Student: The target is a DUF6985 domain-containing protein from Rhodobacterales: MNKTDALKVLMTAQKGFINKTVDEVGVPFLTGVSLPIRFFAEEIDLDLAADAIARFSRTSPSSRNLIQDHLFRAAQQSFEDCSCDFDSPQDQLDWESESTGRFNAAKVPTTSSEIWSLVKFNAIHIAPGGSAMHGQYVLKVSGECAWDGEHGVAVTFAGDGRLVGVGEA

The starting design is an 83-residue minibinder: MELRILIRVIVEVRTPDGKIYRKVKEYYSSEDFDFNFALLYVIDKLERKYGPEVELLKNGKNYKIARLIDKKGNTIYVIAERD

How does it sit?

Tutor: Every structure here is modeled, and every verdict on binding is a prediction from that model, not a measurement. The binder lays its first helix across the target's strands, presenting Phe37, Leu40 and Tyr41, while its Asp44 and Glu47 form salt bridges with target Arg38. The binder's own strands reach target Phe17, Phe40 and Glu150.

Student: What do p.Lys25Arg, p.Leu39Val and p.Leu56Pro do for the binder in the opening round?

Tutor: Lys25 rests against target Glu150, Leu39 grazes target Phe40, and Leu56 meets target Phe17 and Phe40. The trio scores above the start and becomes the working design. Arg25 adds target Trp95, Val39 settles against Phe40, and Pro56 keeps only Phe17. Better packing may be responsible, but no single substitution can take the credit.

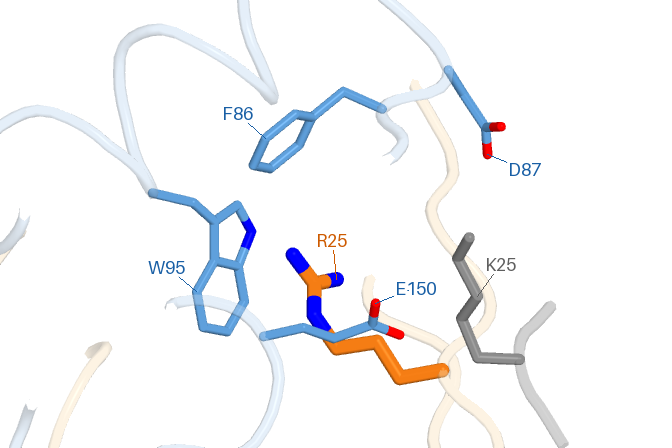
The p.Lys25Arg site, with the old side chain gray, the new one orange, and target residues, including Trp95 and Glu150, blue. The close-ups each come from a single predicted structure, whose polar contacts are dashed; some don't hold up in repeat predictions, and the text doesn't count them.

Student: What about p.Phe33Glu?

Tutor: Phe33, early in the helix, touches target Gly129, Met133 and Val138. Glutamate comes out ahead in the prediction and is kept. It gives up Met133 but hydrogen-bonds to the backbone of target Gly130, suggesting that this glycine-rich loop suits a polar partner.

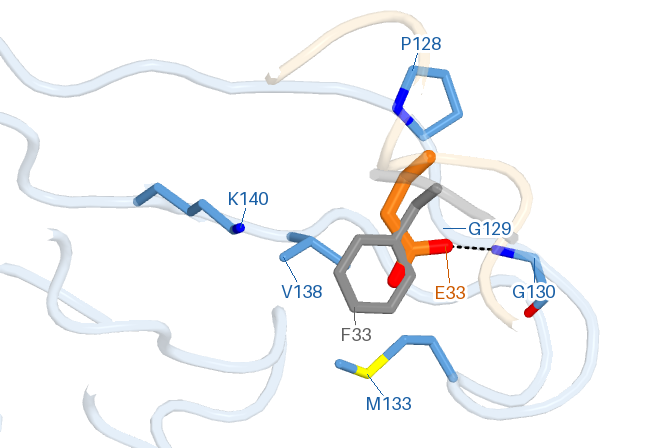
Here p.Phe33Glu appears beside target Gly129, Gly130, Met133 and Val138.

Student: And next door, p.Asp32Tyr?

Tutor: Asp32, in a loop, only brushes target Gly130. The variant underperforms the working design in silico and is dropped. Tyrosine finds no lasting partner, so it may trade a well-solvated charge for an exposed ring.

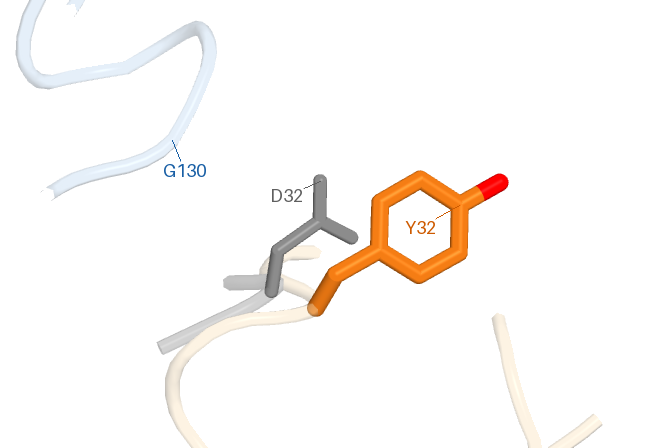
Target Gly130 is drawn with p.Asp32Tyr.

Student: How do p.Phe37Tyr, p.Ile65Pro and p.Lys72Met fare together?

Tutor: Phe37 nestles among target His125, Ile126, Ala127, Val138 and Lys140. Ile65 skims target Phe17, and loop residue Lys72 has no regular partner. This combination scores far below the working design, with no reliable placement on the target. A buried hydroxyl could be costly, and proline could disrupt the binder's fourth strand, but their effects cannot be separated.

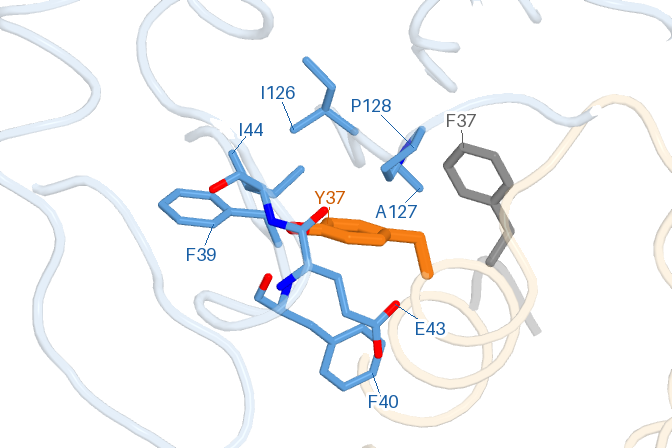
The variant carrying p.Phe37Tyr is overlaid on the earlier design's pose, near target Phe39, Phe40, Ile126 and Ala127.

Student: What happens with p.Phe37Thr, p.Lys49Tyr and p.Lys58Leu?

Tutor: Phe37 fills that same patch, Lys49 engages target Asp94, Trp95 and Glu98, and Lys58 grazes target Phe17. The result is inferior by the score, so none is kept. Thr37 reaches only target Lys140, Tyr49 retains packing but loses a hydrogen bond and a salt bridge, and Leu58 stays marginal. Both the vacated patch and the lost polar bonds could contribute.

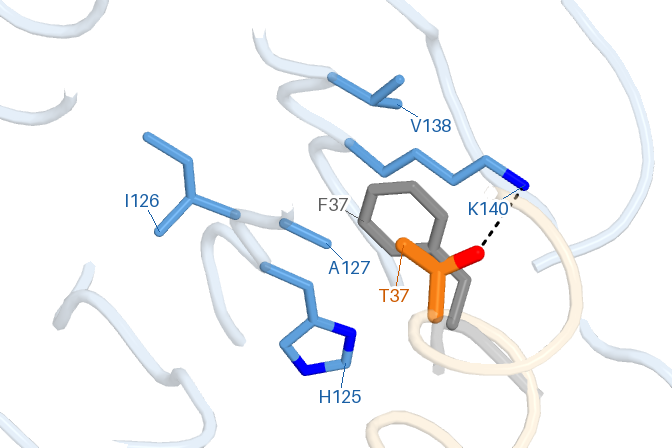
Target His125, Ile126, Ala127, Val138 and Lys140 are shown around p.Phe37Thr.

Student: Does p.Tyr50Phe matter?

Tutor: Tyr50, late in the helix, lightly touches target Asp94 and Trp95. The variant scores about level, and tyrosine stays. Phenylalanine just brushes target Leu93, so the hydroxyl seems to contribute little in this design.

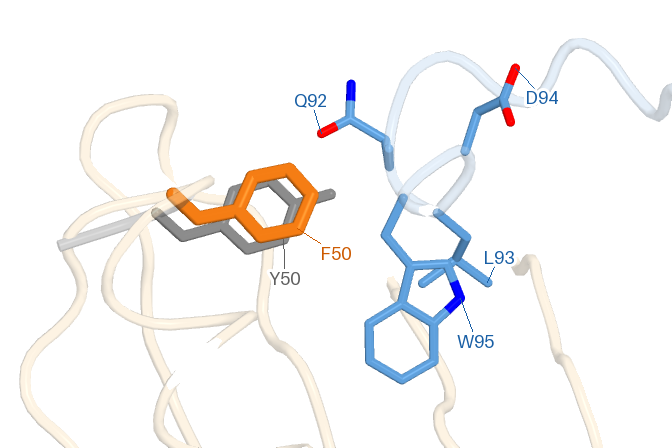
The p.Tyr50Phe site is shown with target Leu93, Asp94 and Trp95.

Student: What about a round combining p.Arg25Leu, p.Glu33Val and p.Lys64Tyr?

Tutor: In the working design, Arg25 touches target His151 and pairs with target Glu168. Glu33 bonds to target Gly130, while Lys64 lies against target Phe40 and pairs with target Glu43. The variant comes out far behind in the prediction. Leu25 now meets target Trp95 and Glu150, Val33 target Ala127 and Gly129, and Tyr64 target Phe17 and Phe40. That packing apparently cannot replace the lost salt bridges and hydrogen bond.

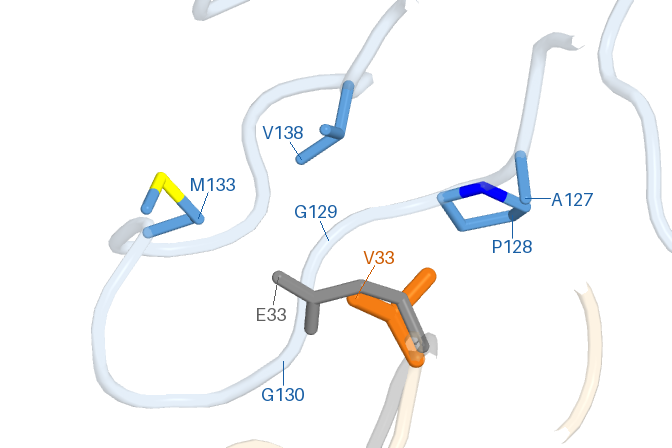
Here p.Glu33Val is drawn with target Ala127, Gly129 and Gly130.

Student: And p.Glu12Ile?

Tutor: Glu12, on the first strand, has no persistent contact with the target. The prediction is essentially unchanged, and glutamate remains. Isoleucine finds no partner either, which probably explains the tie.

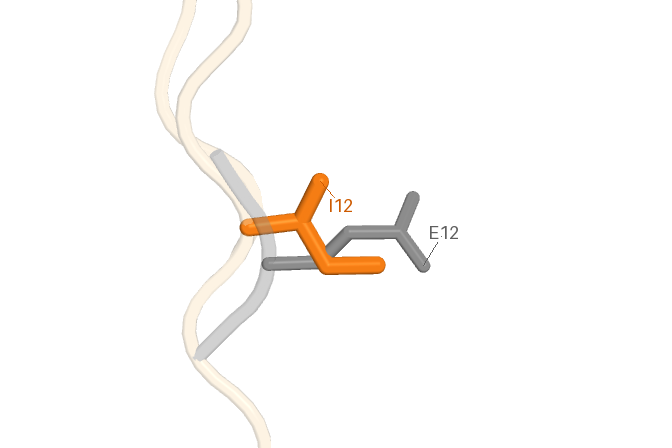
The p.Glu12Ile site has no target residue near enough to draw.

Student: What does p.Phe37Arg do alone?

Tutor: It replaces the ring lying against target Ile126, Ala127, Val138 and their neighbors. Arginine underperforms by a wide margin in silico, and no dependable bound arrangement emerges. A positive charge is probably unwelcome on this largely nonpolar patch beside target Lys140. This time the loss can be assigned to binder position 37.

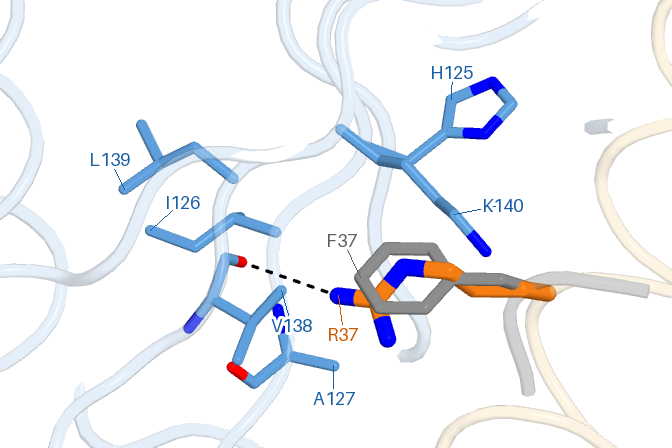
Target His125, Ile126, Val138 and Lys140 are drawn around p.Phe37Arg.

Student: How about p.Asp34Ser?

Tutor: Helix residue Asp34 now makes only glancing contact with target Lys140. The two designs are comparable by the score, so aspartate stays. Serine holds no steady contact, suggesting that the aspartate was adding little.

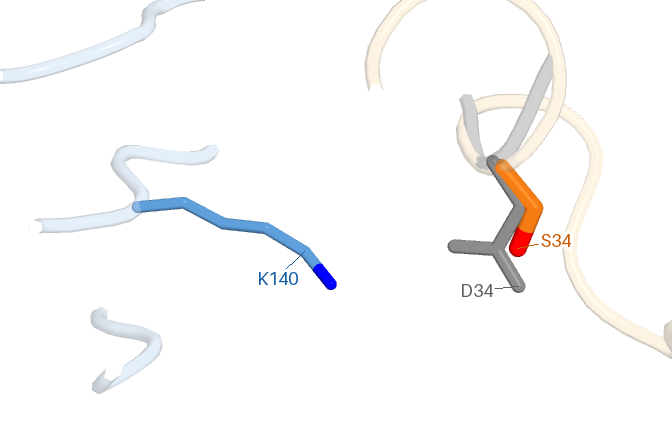
Here p.Asp34Ser is shown beside target Lys140.

Student: What follows from p.Val39Tyr?

Tutor: Val39 sits on the helix against target Phe40. Tyrosine scores below the working design. It reaches target Ile18 as well, but binder Leu40 loses target Ile18 and Phe39, and binder Tyr41 loses its hydrogen bond to target Glu144. The bulky ring may gain its contact by displacing its neighbors.

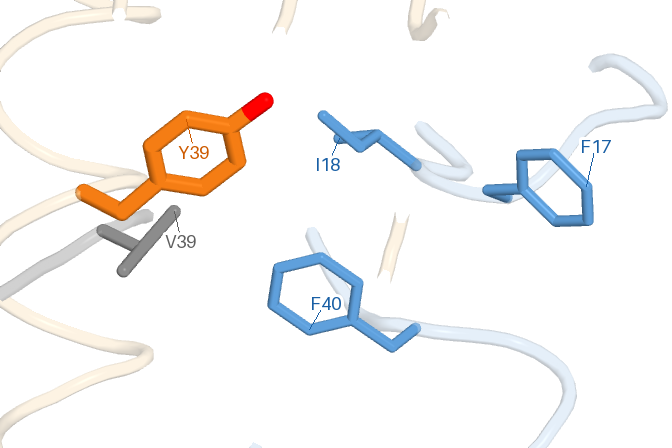
The p.Val39Tyr site appears with target Phe17, Ile18 and Phe40.

Student: And p.Lys49Arg?

Tutor: Lys49 bonds to the backbone of target Asp94, leans on target Trp95 and forms a salt bridge with target Glu98. Arginine comes out roughly even and is not adopted. It still touches Asp94 and hydrogen-bonds to target Ser97, perhaps offsetting the contacts it loses.

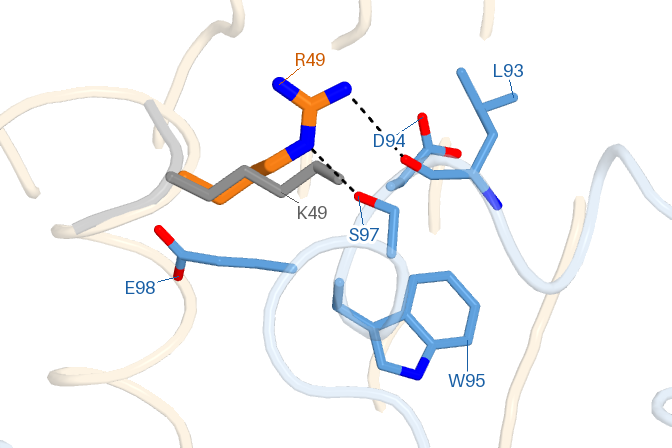
Target Asp94, Trp95, Ser97 and Glu98 accompany p.Lys49Arg.

Student: What does p.Glu31Asp change?

Tutor: Loop residue Glu31 scarcely reaches target Ala132. The variant is about tied in silico, leaving the working design as it is. Aspartate keeps both the charge and the faint contact, so length seems unimportant here.

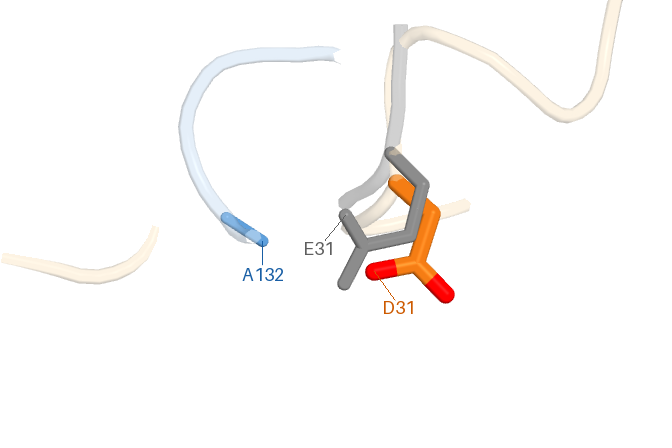
Here p.Glu31Asp is drawn near target Ala132.

Student: How do p.Glu31Pro, p.Asp44Asn and p.Lys45Arg do together?

Tutor: Glu31 has that faint contact. On the helix, Asp44 pairs with target Arg38 and hydrogen-bonds to target His125, while Lys45 pairs with target Glu144 and bonds to the backbone of target Gly149. The set is far inferior by the score, and its position on the target is uncertain. Asparagine removes a charge, arginine changes the bonding geometry and proline constrains the loop; any of these could contribute.

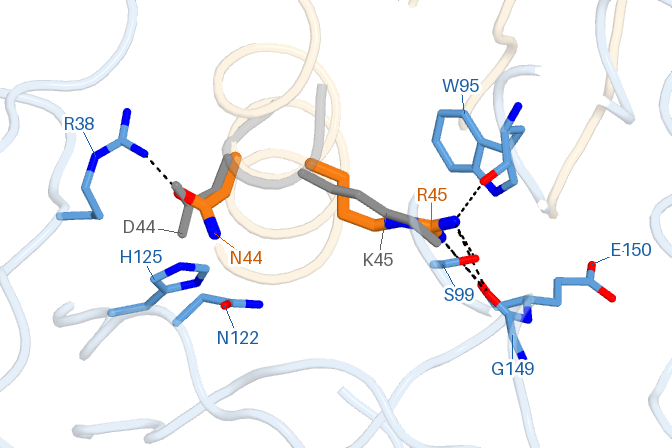
Both p.Lys45Arg and p.Asp44Asn are shown, with target Arg38, Trp95, His125 and Gly149.

Student: What about p.Ile65Val?

Tutor: Ile65, on the fourth strand, skims target Phe17. Valine scores about the same and is not carried forward. It skims Phe17 too, and both side chains suit a strand, which may explain the indifference.

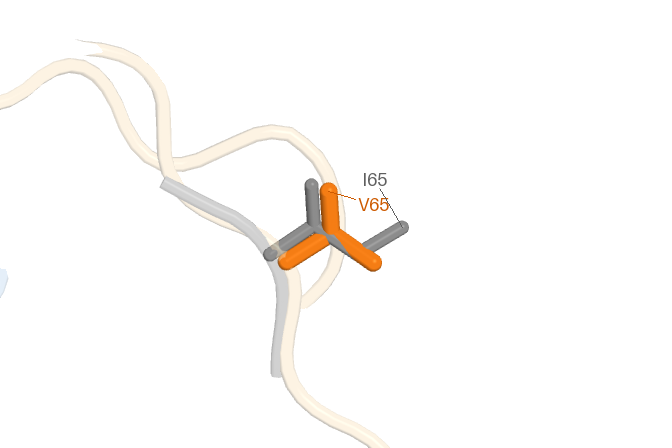
The p.Ile65Val site is shown with no target residue close enough to include.

Student: And p.Glu33Trp?

Tutor: Glu33 touches target Gly129 and Val138 and bonds to the backbone of target Gly130. Tryptophan comes out behind in the prediction. It adds packing against target Ala132 and Met133 but loses the hydrogen bond. Phenylalanine and valine lack that bond too, supporting the idea that it matters more here than nonpolar contact.

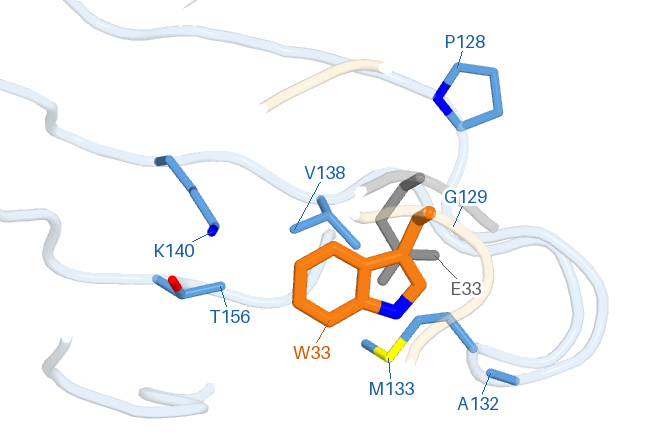
Target Gly129, Ala132, Met133 and Val138 are drawn with p.Glu33Trp.

Student: What does p.Asp34His do?

Tutor: Asp34 still only grazes target Lys140. The histidine variant outperforms the working design in silico and replaces it. His34 hydrogen-bonds to the backbone of target Ala169. Elsewhere, binder Arg25 leaves target His151 and pairs with target Glu96, while binder Glu26 and Tyr27 engage His151. Since serine made little difference, the gain likely reflects these new contacts more than the removal of a charge.

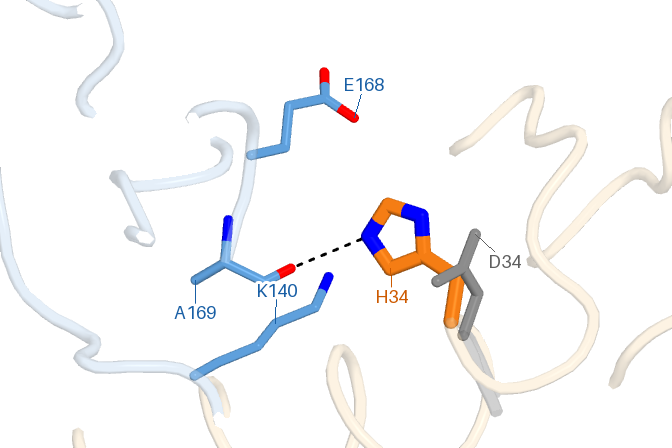
The p.Asp34His site appears with target Lys140, Glu168 and Ala169.

Student: Which design is best overall?

Tutor: That one, carrying p.Lys25Arg, p.Phe33Glu, p.Asp34His, p.Leu39Val and p.Leu56Pro. It scores far above the start, with a confidently predicted interface. Its sequence is: MELRILIRVIVEVRTPDGKIYRKVREYYSSEDEHFNFAVLYVIDKLERKYGPEVEPLKNGKNYKIARLIDKKGNTIYVIAERD

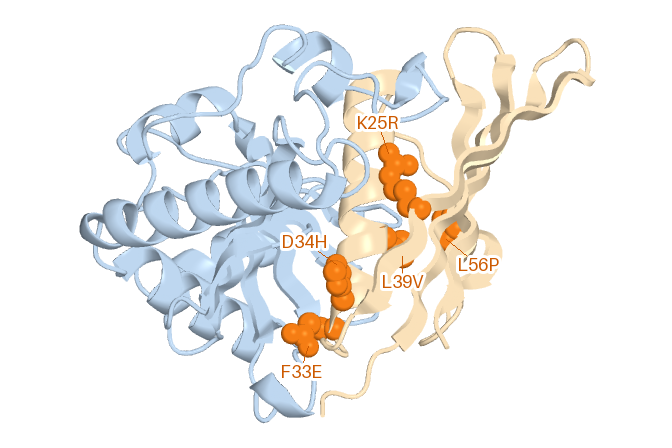
The whole final complex shows the target in pale blue, the binder in pale orange, and side chains that differ from the start as orange spheres.

Student: So what does this target want from a binder?

Tutor: The predictions favor a helix with a nonpolar center and polar flanks. Binder Phe37 covers the patch around target Ile126 and Val138, with binder Leu40 and Tyr41 packed alongside and a compact valine at position 39. At binder positions 33 and 34, they favor side chains that hydrogen-bond to the target's backbone, here glutamate and histidine.

The best model also matches charges: binder Asp44 and Glu47 face target Arg38, while binder Arg25, Lys45 and Lys64 face target Glu96, Glu144 and Glu43, respectively, though no round isolates those pairs. Target Phe17 and Trp95 offer further surfaces for packing.

The predictions disfavor arginine at binder position 37, large aromatic rings at 32, 33 and 39, and combinations that replace Phe37 or strip away salt bridges. The single substitutions at binder positions 12, 31, 49, 50 and 65 are tolerated but bring no predicted gain in binding.